Student: A proline, with its rigid ring, sits in a loop of our target, the uncharacterized Escherichia coli protein YijF. The binder is a 91-residue minibinder.

Target sequence: LKSPAVPPTVVQIQANTNLAIADGARQQIGSTLFYDPAYVQLTYPGGDVPQERGVCSDVVIRALRSQKVDLQKLVHEDMAKNFAEYPQKWKLKRPDSNIDHRRVPNLETWFSRHDKTRPTSKNPSDYQAGDIVSWRLDNGLAHIGVVSDGFARDGTPLVIHNIGAGAQEEDVLFNWRMVGHYRYFVK

Starting binder: MSRFEKFLELVKAEDVSLEFFEEDVPMLQFRPEGSRRPAFIFFDDAEEARRRYRELVEAGKDEEEFKEAMKELFEEFRDQPEKLFYGGFIR

Backbone model:
């Protein structure tokens, strides 16, 4: 016999790519076990709540942190300079670095202000691993998650998110009214 | 099964913890001991949510009173399923 067929290619995940963001989200499955909306005072910058806990936004925050993007700092600093551009839903007179980045509407505003927006398409093929998607649930609550590199049987990309059961990979991309579609890295 | 029917199952659960949060949307959390799947009731008004929280804490000094108070509260939301959320329900 001739040499075996071409050996399997070892797939390495390059830093600063959308696939790396998806991997950063995937690493939270089995690690972030609880949904916990309690307010917490954080260190600044680089603060986080205990690893085993979080809300939906923390999946995105931690995924980007794996690529050395500190949304706590980025959102807080932009809000400090541009507070009027951010939703005034919470009756705050100033930013709060403990929670600015943990509120989905603030993340949506930050991504939109920094050219990360993509169309909110109903076509599954328009979504890539590592994309960030936000929704409004039927009760009006904002939700957010990371598009996975996994797929449902029908080819729809799965989502890594925490909606109450810790970080989970689920077939929910089109389950709610989509509000935002974002891609942090061009490549 | 409806979200309301899922909530009624909590009345049968053992050692349900109760918490109140208001940092984004006012809500009451009901969590059976050891569960990663909390249930939430969302409110439009934080003062109302806080009042209901205090009533439940007082009732919670007795297990049967707590279960009855939960049931009475949940019944108020039978026709408002959008205010009810049960973690992981879609899994």

Where do we stand with that proline, Pro37, and the surface around it?

Tutor: The starting binder has no reliable placement anywhere on the target. All the structures and outcomes we discuss are computed, and none is confirmed by experiment.

Student: The first step changes the binder's Phe7 to Leu and Ile90 to Val. Is predicted binding gained or reduced?

Tutor: Reduced. Both changes shrink a hydrophobic side chain, one in the first helix and one in a loop near the chain's end. Neither design docks convincingly, so contacts can't explain the drop. The start remains the running best.

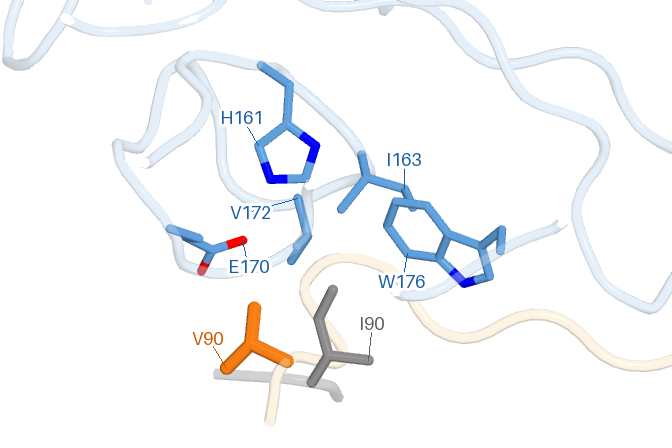
Ile90 to Val, with the old side chain gray, the new one orange, and target residues including Ile163, Val172 and Trp176 blue. The close-ups each come from a single predicted structure, whose polar contacts are dashed; the description keeps to bonds found in a majority of the models.

Student: Are Gln29 to Met, Gln80 to Lys and Ile90 to Val expected to increase affinity?

Tutor: No, essentially no change is expected. The second strand gains a nonpolar side chain and a loop gains a positive charge, but the binder's placement stays uncertain. Nothing is kept.

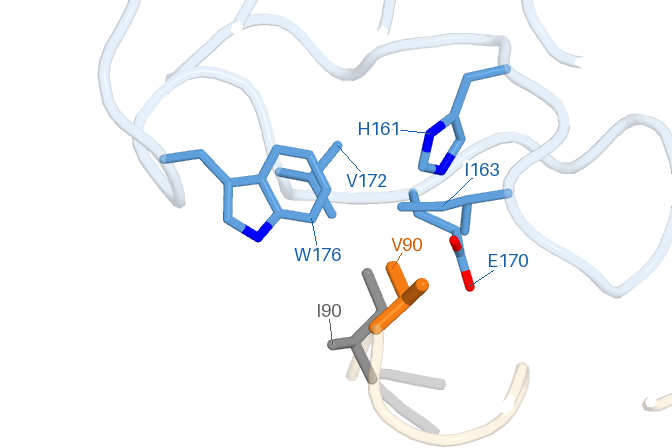
Ile90 to Val, shown with the target's His161, Ile163, Glu170, Val172 and Trp176.

Student: With Arg36 to Ile, Phe85 to Leu, Ile90 to Leu and Arg91 to His, would the binder hold on more firmly?

Tutor: No, less firmly, by prediction. It gives up loop arginines and an aromatic ring on the fourth strand, but without a trustworthy complex I can't assign blame. We stay with the start.

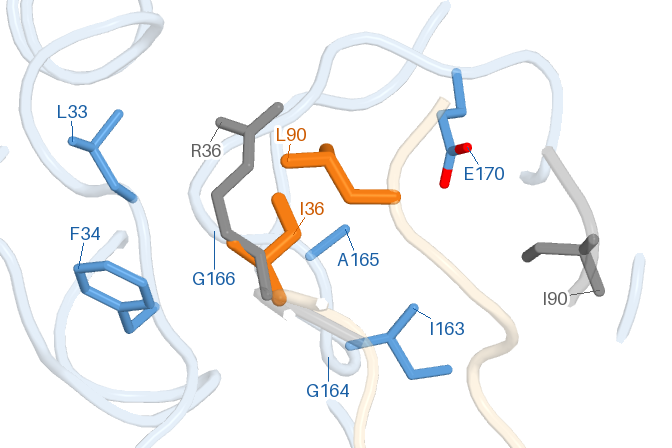
Arg36 to Ile and Ile90 to Leu, with target residues including Leu33, Phe34, Ile163 and Glu170.

Student: Tell me what Glu23 to Met and Ile90 to Val do to affinity.

Tutor: They raise the predicted affinity, and the binder now docks in a defined way. Its loop residue Met23 lies against the target's Pro37, Val55, Ile99 and Arg102, while Val90 meets the target's Val172 and Trp176.

Flexible, uncharged methionine plausibly suits that largely nonpolar patch better than glutamate, which is costly to strip of water. Val90 appears earlier without a gain, which hints at Met23, but neither change is tested alone. Both enter the running best.

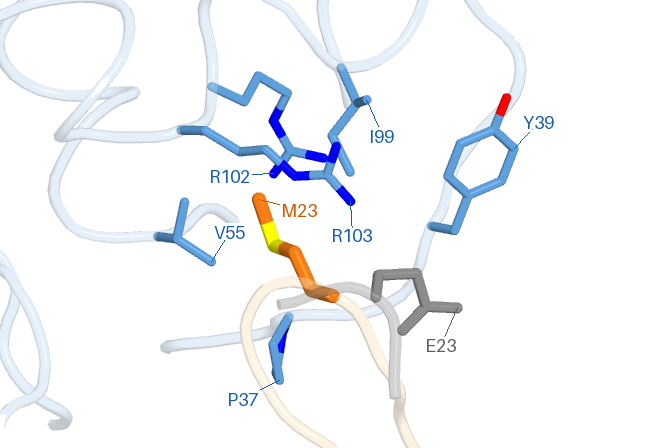
Glu23 to Met, with target residues including Pro37, Val55, Ile99 and Arg102.

Student: Is binding gained or reduced with Ala39 to Gly and Phe85 to Trp?

Tutor: Gained, in the prediction, and both are carried forward. On the fourth strand, Phe85 touches only the target's Ile163. Tryptophan also reaches Leu137 and hydrogen-bonds to the Ile163 backbone, so its larger ring and NH donor offer a likely explanation.

Elsewhere, the binder's Asp24 and Glu82 gain hydrogen bonds to the target's Trp90 and Asn139, respectively. Position 39, on the third strand, makes no lasting contact, though it could act indirectly.

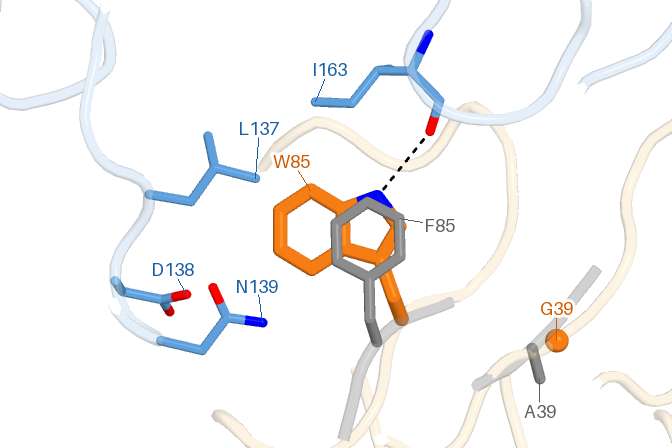
Phe85 to Trp and Ala39 to Gly, with the target's Leu137, Asp138, Asn139 and Ile163.

Student: Should we expect higher affinity from Pro32 to Arg, Val57 to Ala, Glu65 to Lys and Gln80 to Lys?

Tutor: No, it's expected to stay about level. None of these positions engages the target, before or after. Other contacts trade off: the binder's Asp24 gains a salt bridge to the target's Lys89, while Arg31 loses its hydrogen bond to the target's Tyr35 backbone. The running best stands.

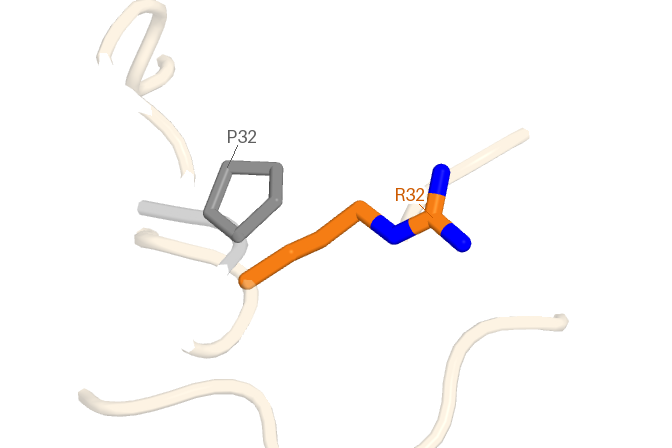
Pro32 to Arg, with no target residue near enough to draw.

Student: Would Phe21 to Ile and Phe40 to Ile give a firmer hold?

Tutor: No, the modelled hold is about as firm as before. On the first strand, Ile21 covers the target's Pro37 and Ala38 as phenylalanine does. On the third, position 40 moves from the target's Tyr35 to Pro37.

The binder shifts, and its Arg3 loses a salt bridge to the target's Asp138. This surface seems to accept different hydrophobic shapes, but neither change is kept.

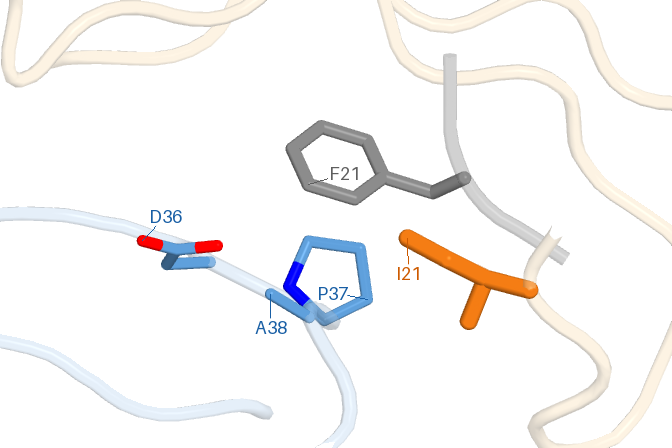
Phe21 to Ile, beside the target's Asp36, Pro37 and Ala38.

Student: Tell me how Phe7 to Leu, Met27 to Phe and Val57 to Ala affect affinity.

Tutor: They raise it slightly, as computed, and all join the running best. Only position 27, on the second strand, touches the target, resting on Pro37 before and after. Aromatic rings often stack well on proline, though the helix changes at 7 and 57 may also contribute. The binder's Gly88 gains a backbone-to-backbone hydrogen bond with the target's Ile163.

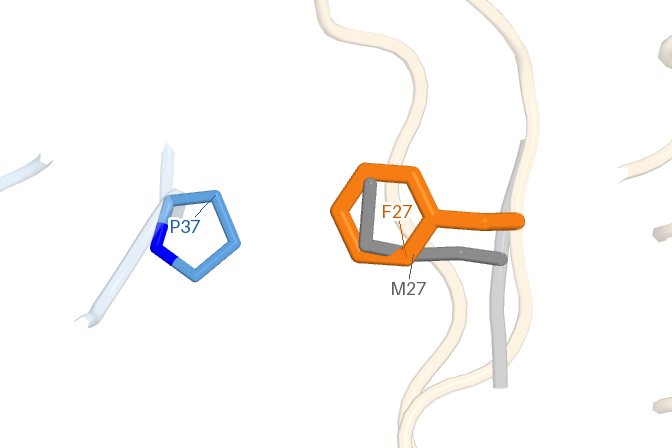
Met27 to Phe, beside the target's Pro37.

Student: Is binding gained or reduced with Arg3 to Tyr, Phe21 to His and Glu22 to Tyr?

Tutor: Greatly reduced, by prediction, and the binder no longer docks reliably. In the running best, Arg3 in the first helix pairs with the target's Asp138, Phe21 covers its Pro37 and Ala38, and Glu22 just grazes its Arg103. Polar histidine may suit the proline patch poorly, but the effects can't be separated. All are dropped.

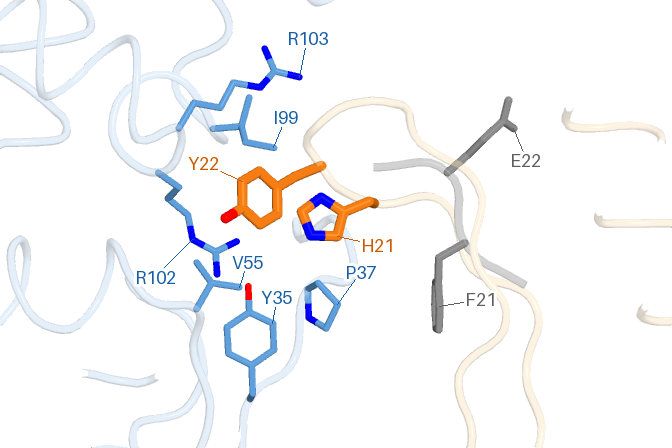
Glu22 to Tyr and Phe21 to His, with the old binder laid onto the new pose near target residues including Tyr35, Pro37 and Arg103.

Student: Are Glu65 to Lys and Arg78 to Glu expected to increase affinity?

Tutor: No, a large decrease is expected, with no dependable placement left. These charge reversals, in the third helix and a loop, affect residues without steady target contacts, so the interface doesn't explain it. Neither is kept.

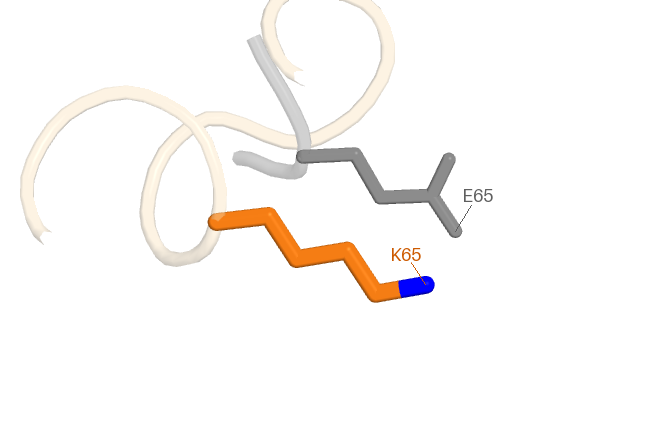
Glu65 to Lys, with no target residue within drawing range.

Student: With Gln29 to Met and Pro32 to Arg, would the binder hold on more firmly?

Tutor: No, about as firmly, in the prediction. Gln29 only brushes the target's Tyr35 and Pro37, whereas methionine settles against Pro37. Position 32, on the same strand, stays out of contact. The closer fit brings no clear gain, so the running best stays.

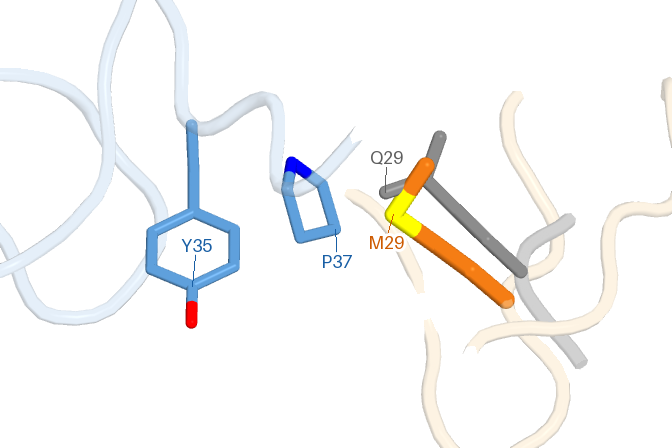
Gln29 to Met, beside the target's Tyr35 and Pro37.

Student: Tell me what Gln29 to Met does to affinity when paired with Gln80 to Lys.

Tutor: The pair sharply lowers predicted affinity and leaves the docking uncertain, so it is discarded. Gln29 has only a glancing contact to lose, and Gln80 nothing steady. Each change also appears in neutral steps, and the contacts offer no explanation.

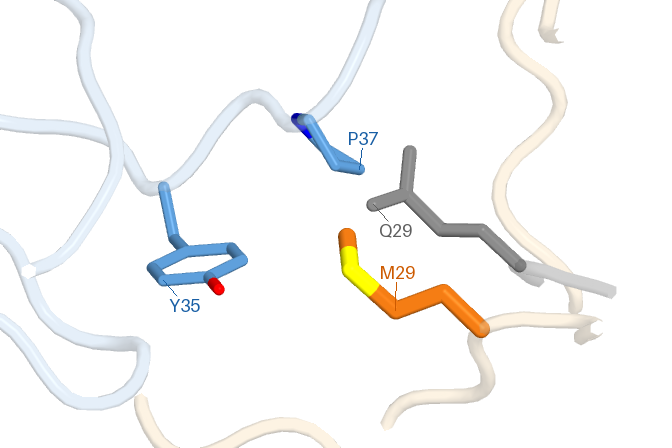
Gln29 to Met, shown with Tyr35 and Pro37 of the target.

Student: Is binding gained or reduced with Gln29 to Met, Pro32 to Arg, Ile41 to Val and Glu65 to Lys?

Tutor: Gained, by a large predicted margin, and all enter the running best. Met29 again rests on the target's Pro37, while the others make no steady contact.

Since Met29 with Arg32 is neutral on this same background, the gain depends on adding Val41, Lys65 or both. A smaller side chain on the third strand might let the sheet settle differently, but the contacts don't show a cause.

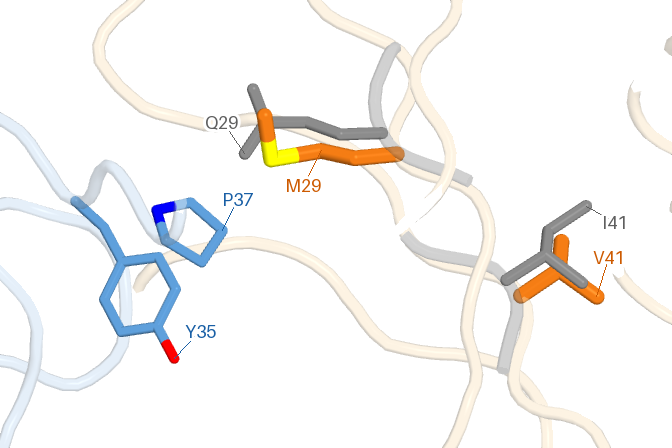
Gln29 to Met and Ile41 to Val, with the target's Tyr35 and Pro37.

Student: Are Arg3 to Ser and Phe42 to Tyr expected to increase affinity?

Tutor: No, a large decrease is expected, and neither is kept. Serine loses the salt bridge to the target's Asp138. Tyr42, on the third strand, still touches the target's Asn139 and Leu141, but its hydroxyl may be hard to accommodate.

The binder also loses Trp85's contact with the target's Leu137, Gly88's bond to Ile163 and Val90's contact with Val172. That salt bridge vanishes harmlessly in the Ile21 and Ile40 step, so its loss may not be the whole story.

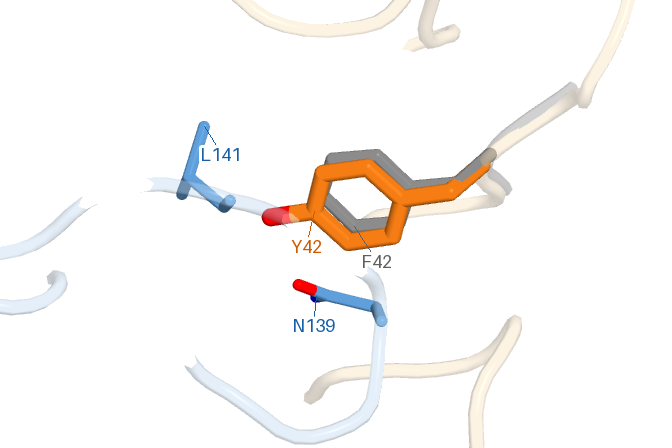
Phe42 to Tyr, beside the target's Asn139 and Leu141.

Student: Would Phe21 to Trp, Asp24 to Tyr, Arg31 to Leu and Arg36 to His make the hold firmer?

Tutor: No, the predicted hold is far weaker, with no convincing complex. In the running best, the binder hydrogen-bonds to the target's backbone: Asp24 to Ala142, Arg31 to Tyr35, and Arg36 to Leu33 and Ala165. The replacements probably can't reproduce those bonds, and Trp21 may crowd the target's Pro37 and Ala38. No single cause is isolated, and all are dropped.

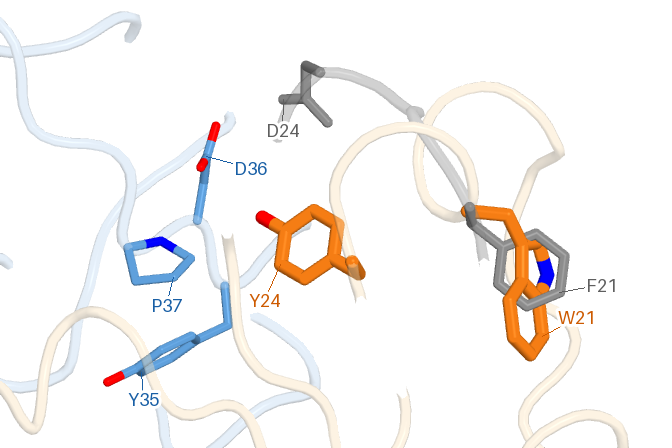
Asp24 to Tyr and Phe21 to Trp, with the old binder laid onto the new pose near the target's Tyr35, Asp36 and Pro37.

Student: Which design comes out best overall?

Tutor: The one carrying Leu7, Met23, Phe27, Met29, Arg32, Gly39, Val41, Ala57, Lys65, Trp85 and Val90. It is predicted to bind far better than the start, though confidence in its interface is only moderate.

Final binder: MSRFEKLLELVKAEDVSLEFFEMDVPFLMFRREGSRRPGFVFFDDAEEARRRYRELAEAGKDEEKFKEAMKELFEEFRDQPEKLWYGGFVR

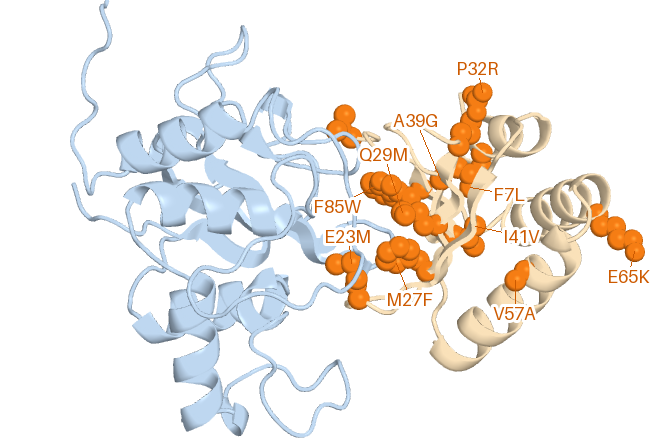
The whole final complex, with the target pale blue, the binder pale orange, and side chains that differ from the start as orange spheres.

Student: So what does this target want from a binder?

Tutor: The predictions favor nonpolar cover for the target's Pro37, supplied by the binder's Phe21, Met23, Phe27 and Met29, with Phe40 on the target's Tyr35. They also favor a large aromatic at binder position 85 against the target's Leu137, Asn139 and Ile163, phenylalanine at 42 against Asn139 and Leu141, and a compact hydrophobe at 90 against Val172.

Around these, the favored design has the binder's Asp24, Arg31, Arg36 and Gly88 bonding to the target's backbone, and Arg3 pairing with its Asp138.

The predictions argue against combinations that put more polar rings at binder positions 21 or 42, or that replace those charged residues together. Changes outside the interface accompany both large gains and large losses, so avoid assuming they are harmless, and judge each in combination.